Scientist: The target is the 10 kDa chaperonin from Planctomycetota: MGTSSSNKSQIEVVEPIGSRVLIRKDEDKKITKVGIHLPDKIEIPTITGRIVSISAQVDRDEDYPIRQYDRVLFNPKHGVPVDFEGDNRLFVIPVEDVVAVFRRES

The starting minibinder is: MKFEVYFLLSDKYDEKFALEVYIQTLKEMIEEAAAKITIIDDERLKKILKDEKLKKEYPEEFKELEKAYKEIQEINNQ

Computed backbone of the complex, before any changes:
Amino acid sequence: MGTSSSNKSQIEVVEPIGSRVLIRKDEDKKITKVGIHLPDKIEIPTITGRIVSISAQVDRDEDYPIRQYDRVLFNPKHGVPVDFEGDNRLFVIPVEDVVAVFRRES
Amino acid sequence: MKFEVYFLLSDKYDEKFALEVYIQTLKEMIEEAAAKITIIDDERLKKILKDEKLKKEYPEEFKELEKAYKEIQEINNQ
């Protein structure tokens, strides 16, 4: 075993495994832009974010219309927080908890 | 140019959660839309919009859903 020939230990890679995706969660927002008001009686948690990476298994499954960098709505209940380069909004979630995808087509 | 919306709700999620997801998703698209918004083949949403029992059970959520859905149709008809 060489001591230094393949040592790039300063580089960390976040890679979801199995039927999972890595999501960066959006920060909470209040309505300010066009006067749209959220009803007080509807409690919808902050569940928007963006796909950072997808596992090899999810990538091979053509039935999931999920691509890297897609904007998504997801259920955070089973999300696993990931600390990568000090980013505290990264979560690994089961792909089945991605509940909506927003995609721009050109 | 267009925006596409895919709903991926598994059947493990009940109708209350589905309403919340549909409402939140459509509102997000309305706020970002500068172009037509295409909802990709979602039969569950179509059934919910016709469900009079669900409308009586969750009237405020249903009102918000109908408003968002109508607004998307108006954007698309411009």
């Amino acid at each position: 075993m060489g001591t230094s020939s393949s040592n790039k230990s300063q580089i960390e890679v976040v890679e979801p495994i199995g039927s999972r995706v890595l999501i960066r969660k959006d920060e909470d927002k209040k309505i300010t832009k066009v006067g749209i008001h959220l009803p007080d009686k509807i409690e919808i948690p902050t569940i928007t974010g963006r796909i950072v990476s997808i596992s090899a298994q999810v990538d091979r499954d053509e039935d999931y219309p999920i691509r890297q960098y897609d904007r998504v709505l997801f259920n955070p209940k089973h999300g696993v927080p990931v600390d990568f380069e000090g980013d505290n909004r990264l979560f690994v979630i089961p792909v089945e908890d991605v509940v909506a995808v927003f995609r721009r087509e050109s | 140019m267009k925006f596409e919306v895919y709903f991926l709700l598994s059947d493990k999620y009940d109708e209350k959660f589905a309403l919340e997801v549909y409402i939140q998703t459509l509102k997000e698209m309305i706020e970002e839309a500068a172009a037509k918004i295409t909802i990709i083949d979602d039969e569950r949403l179509k059934k919910i919009l016709k469900d009079e029992k669900l409308k009586k059970e969750y009237p405020e959520e249903f009102k918000e859903l109908e408003k968002a859905y109508k607004e998307i149709q108006e954007i698309n008809n411009q």

All structures and binding changes here are computational predictions, not observations.

What does Y6F+L9F+E32D do to the binder?

Colleague: It is predicted to be deleterious. Originally, binder Tyr6, on the first strand, lies against target Pro65 and Val101, loop residue Leu9 touches target Val99, and Glu32, on the first helix, forms a salt bridge with target Arg71. The mutant cannot be placed reliably, and no single edit can be blamed.

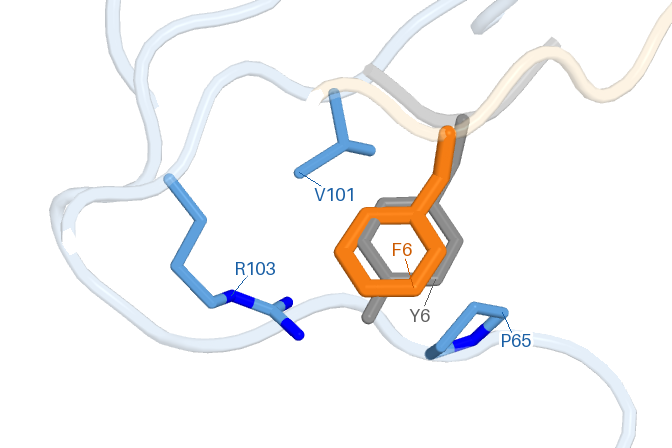
Y6F near target Pro65, Val101 and Arg103, with the old side chain gray, the new one orange and target residues blue. In every panel, a dashed line is a polar contact in that particular model; a bond that most other predictions lack is treated as absent in the text.

Scientist: What about Y13I?

Colleague: The predicted effect is strongly negative. In the binder's loop, Tyr13 hydrogen-bonds to target Asn75 and Asp97 and rests against Asn75 and Val99. Isoleucine has neither the hydroxyl nor the ring's reach, which may be why no dependable complex emerges.

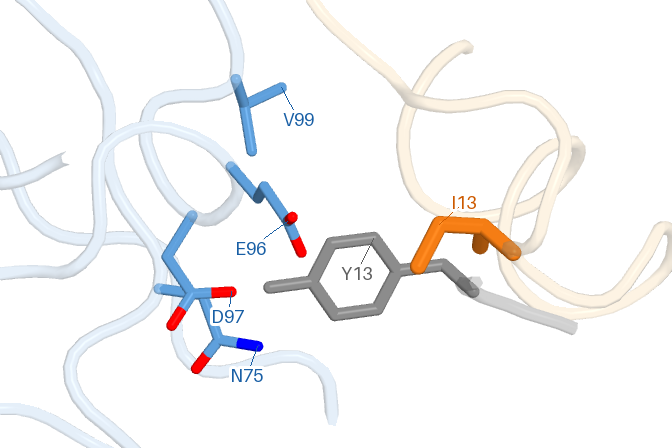
Y13I beside target Asn75, Asp97 and Val99.

Scientist: And L8E, in the same loop?

Colleague: That is predicted to be severely deleterious. Binder Leu8 nestles among target Pro65, Ile66, Val98 and Val99, with a backbone hydrogen bond to Val99. The mutant's placement is uncertain, but burying a charge in this hydrophobic patch is probably costly.

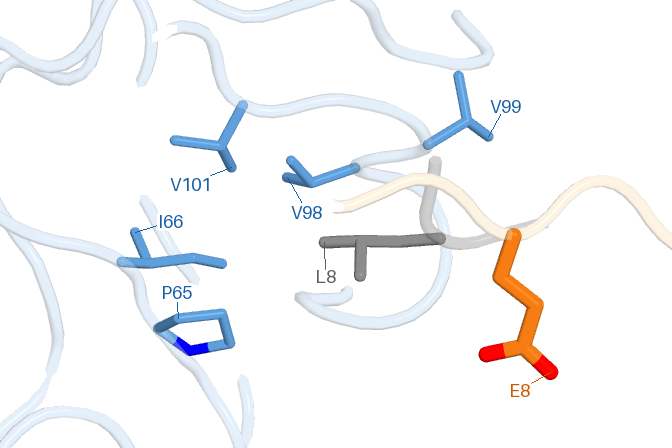
L8E among target Pro65, Ile66, Val98 and Val99.

Scientist: How does F3E+L9G+E32D fare?

Colleague: Its predicted effect is negative, with no trustworthy arrangement on the target. The edits remove binder Phe3's ring from beside target Arg104, strip away the side chain touching target Val99, and shorten the acid paired with target Arg71. Their effects cannot be separated.

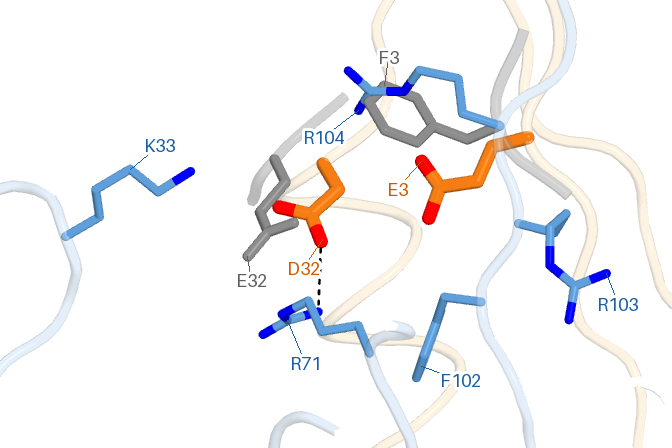
F3E and E32D near target Arg71, Phe102 and Arg104.

Scientist: What happens with K2L?

Colleague: It is predicted to be strongly deleterious. Binder Lys2, on the strand, pairs with target Glu105 through a backbone hydrogen bond. Leucine could make that too, so this contact does not explain why the mutant lacks a convincing fit.

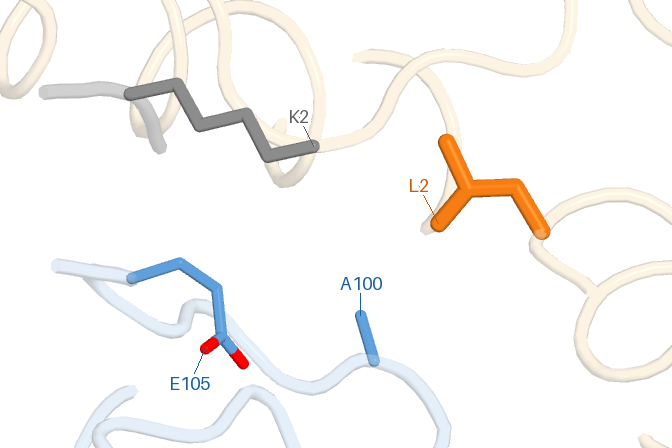
K2L laid onto the earlier design's pose, with target Ala100 and Glu105.

Scientist: And M1D+F3L+Y6F?

Colleague: This is predicted to be beneficial and becomes the running best. At the binder's tip, Met1 simply leaned on target Arg104, whereas Asp1 forms a salt bridge with it. Binder Leu3 only grazes that arginine, and Phe6 keeps the backbone bond to target Val101 while trading contact with Pro65 for Arg103. The new charge pair plausibly helps, though no mutant isolates it.

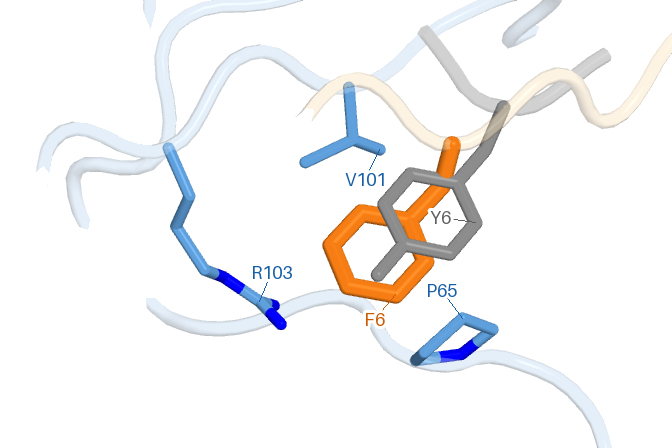
Y6F with target Pro65, Val101 and Arg103.

Scientist: On that background, what does F7Y+V21I+Q24P do?

Colleague: The predicted effect is large and negative, leaving the binding geometry unresolved. Binder Phe7 touches target Ala100, and binder Val21 touches target Val99. In the first helix, Gln24 hydrogen-bonds to target Thr46 and contacts Leu73. Proline would forfeit those bonds and could distort the helix, but the other edits may contribute.

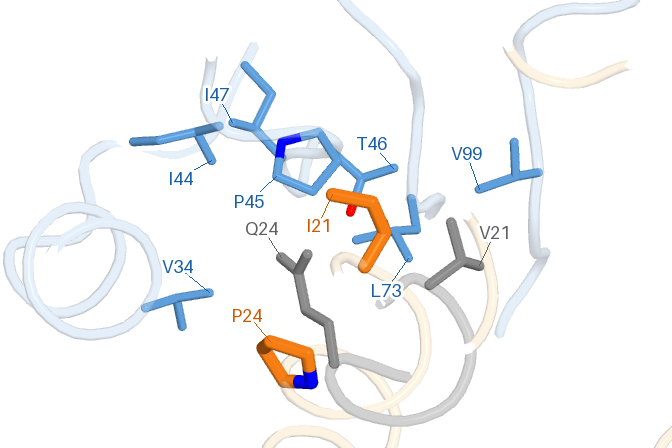
V21I and Q24P laid onto the earlier design's pose, near target Thr46, Leu73 and Val99.

Scientist: What about L8Y+E20K+E32I?

Colleague: That mutant is predicted to be deleterious. Binder Tyr8 retains the backbone bond to target Val99, but its packing shifts from Ile66 and Val99 toward Val101. Binder Lys20 meets target Pro45, which glutamate only skimmed, while binder Ile32 exchanges salt bridges with target Arg71 and Arg104 for contact with Phe102. Tyrosine may fit the hydrophobic patch less well than leucine, though the cause is not isolated.

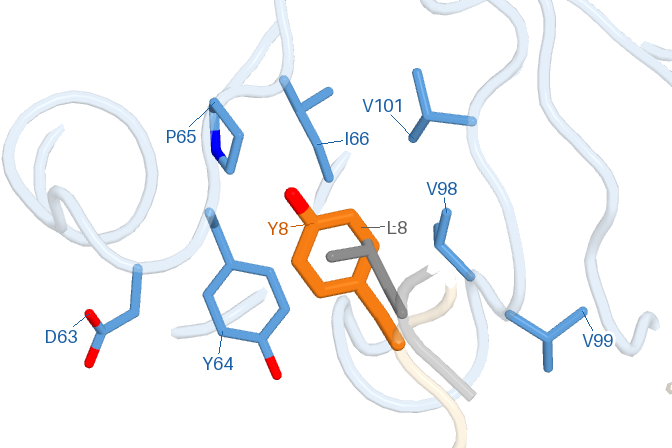
L8Y among target Pro65, Ile66, Val99 and Val101.

Scientist: And K12R?

Colleague: It is predicted to be neutral, so Lys12 stays in the binder's loop. Either side chain touches target Glu96 and forms salt bridges with Glu96 and Asp97, suggesting that either positive group suits this acidic spot.

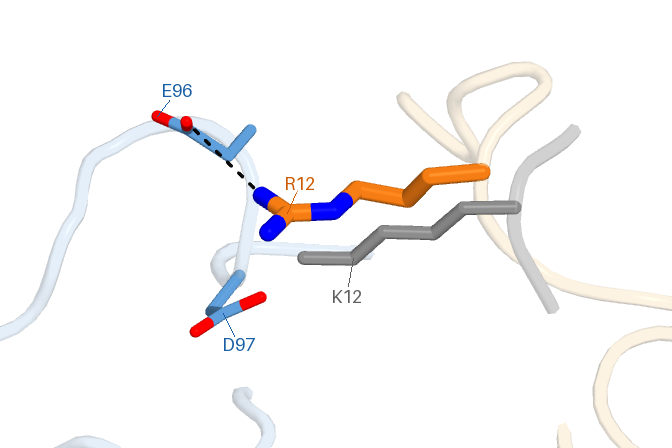
K12R beside target Glu96 and Asp97.

Scientist: What does L8E do in the current running best?

Colleague: Again the predicted effect is strongly negative, with no reliable placement. Binder Leu8 here contacts target Pro65, Ile66 and Val99, so the same mismatch between a charge and a nonpolar surface probably applies.

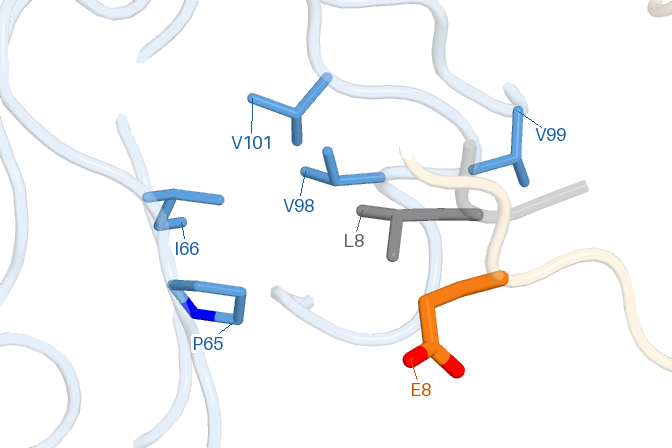
L8E with target Pro65, Ile66 and Val99.

Scientist: How about T25A?

Colleague: The predicted effect is positive, and the edit is carried forward. In the binder's first helix, both threonine and alanine sit against target Phe102, and a salt bridge appears elsewhere between binder Lys16 and target Glu43. Alanine is smaller and favors helices, so it may let this helix settle more comfortably.

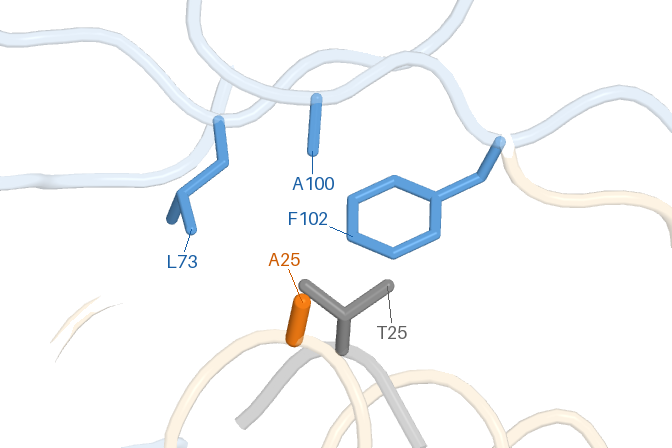
T25A near target Leu73, Ala100 and Phe102.

Scientist: And next door, Q24H?

Colleague: It is predicted to be beneficial and joins the running best. Like glutamine, binder His24 hydrogen-bonds to target Thr46, including its backbone, and touches Leu73, but its other packing moves from Thr46 to Ile44. The ring may preserve the polar bonds while fitting the nonpolar neighbors better. The gain comes despite losing binder Lys16's salt bridge.

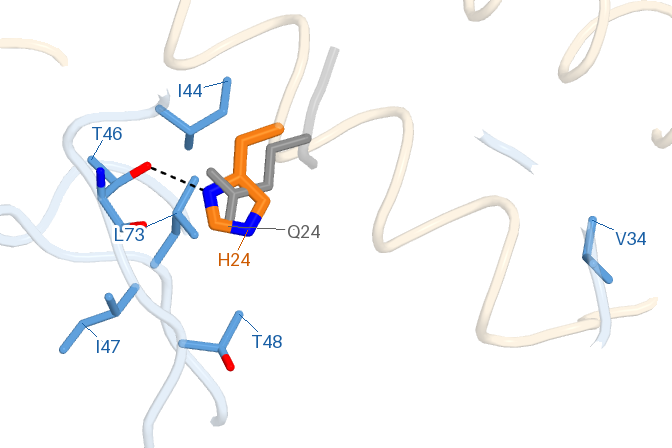
Q24H among target Ile44, Thr46 and Leu73.

Scientist: What comes of F7M+K12M+I23N?

Colleague: A large negative effect is predicted. Binder Met7 still touches target Ala100, but Met12 cannot keep the salt bridges to target Glu96 and Asp97. Binder Asn23 loses isoleucine's faint contact with target Leu38 and Ile44, and binder His24 loses its bond to the target Thr46 backbone. Removing the positive charge is a plausible cause, though not a separable one.

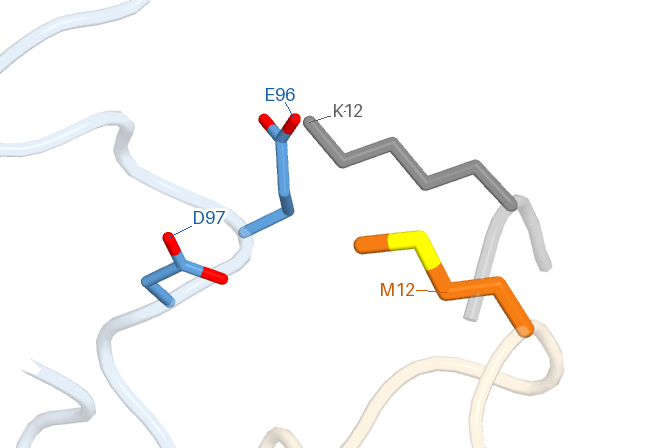
K12M beside target Glu96 and Asp97.

Scientist: What about E64V, on the fourth helix?

Colleague: That is predicted to be neutral and is not kept. Binder Glu64 rests on target Leu38, Pro39 and Ile42. Valine keeps Pro39 and Ile42, while binder Lys67 picks up target Ile36, so the changes may offset each other.

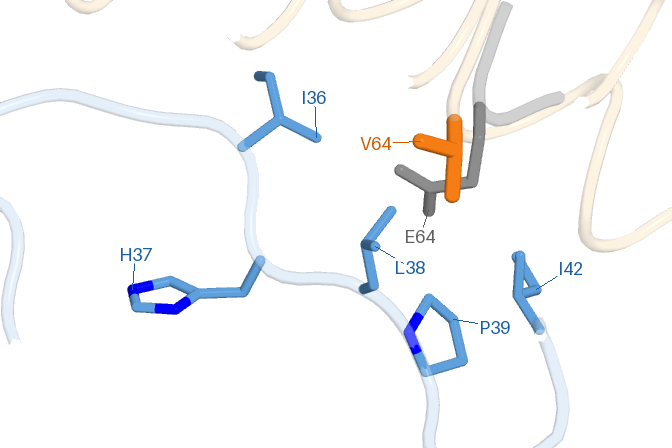
E64V near target Ile36, Leu38, Pro39 and Ile42.

Scientist: And V21F+E28Q+E71R?

Colleague: It is predicted to be strongly deleterious. Binder Phe21 reaches target Asn75 as well as Val99, while binder Gln28 keeps target Phe102 but loses Thr48 and the salt bridge to Arg71. The binder's own position 71 makes no lasting contact either way. Binder His24 also loses its bond to the target Thr46 backbone. Added bulk, lost charge pairing or both could be responsible.

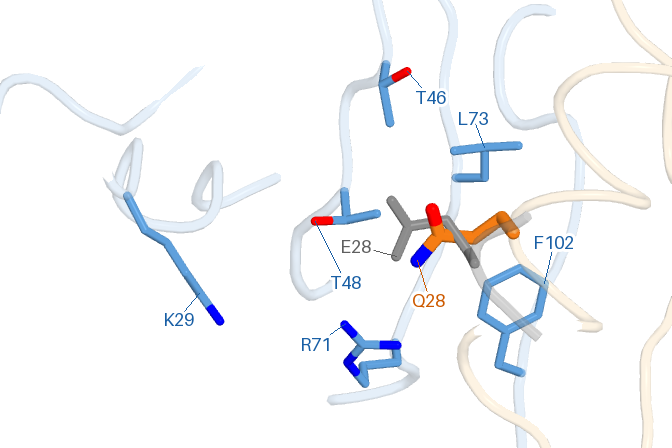
E28Q with target Thr48, Arg71 and Phe102.

Scientist: How does E20K+I30S+E32K fare?

Colleague: The predicted effect is neutral, so the running best stands. Binder Lys20 keeps target Pro45, adding contact with Ile42 and a hydrogen bond to the Glu43 backbone. Binder position 30 has no consistent contact before or after. Binder Lys32 gives up the salt bridges to target Arg71 and Arg104 and puts like charge near Arg71, which also loses its bridge to binder Glu28. Gains at one end of the helix may balance losses at the other.

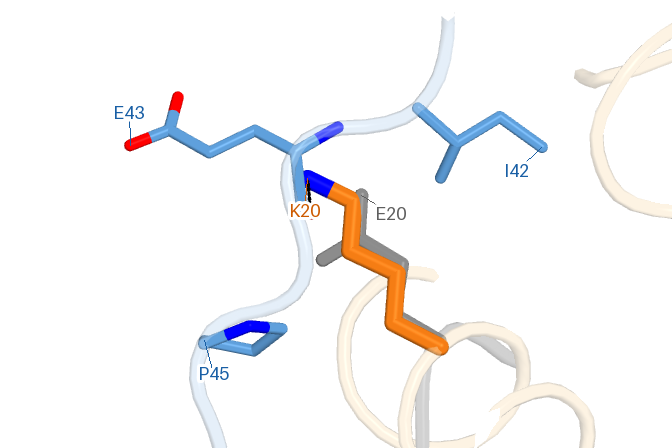
E20K beside target Ile42, Glu43 and Pro45.

Scientist: Which design is best overall?

Colleague: The one carrying M1D+F3L+Y6F+Q24H+T25A, predicted to be far better than the start and to have a confidently modelled interface: DKLEVFFLLSDKYDEKFALEVYIHALKEMIEEAAAKITIIDDERLKKILKDEKLKKEYPEEFKELEKAYKEIQEINNQ

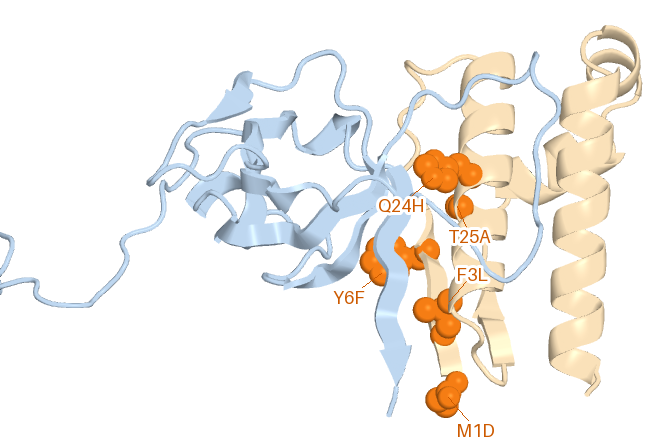
The final complex, with the target pale blue, the binder pale orange and side chains that differ from the start as orange spheres.

Scientist: So what does this target want from a binder?

Colleague: The predictions favor a strand and adjoining loop that pair their backbone with target Val99, Val101, Arg103 and Glu105. Along that stretch of the binder, they favor leucine at position 8 for the hydrophobic patch, tyrosine at 13 for target Asn75 and Asp97, and probably a positive charge at 12 for target Glu96 and Asp97.

On the binder's first helix, they favor histidine at 24, bonding to target Thr46, and a small alanine at 25 against target Phe102. Acids at binder positions 1, 28 and 32 complement target Arg71 and Arg104, although none was changed alone, and reversing the charge at 32 is tolerated in one combination.

The predictions argue most clearly against glutamate at binder position 8, isoleucine at 13 and leucine at 2. Proline at 24, a bulky ring at 21 and uncharged residues at 12 or 28 also look risky, but that evidence comes only from combined edits.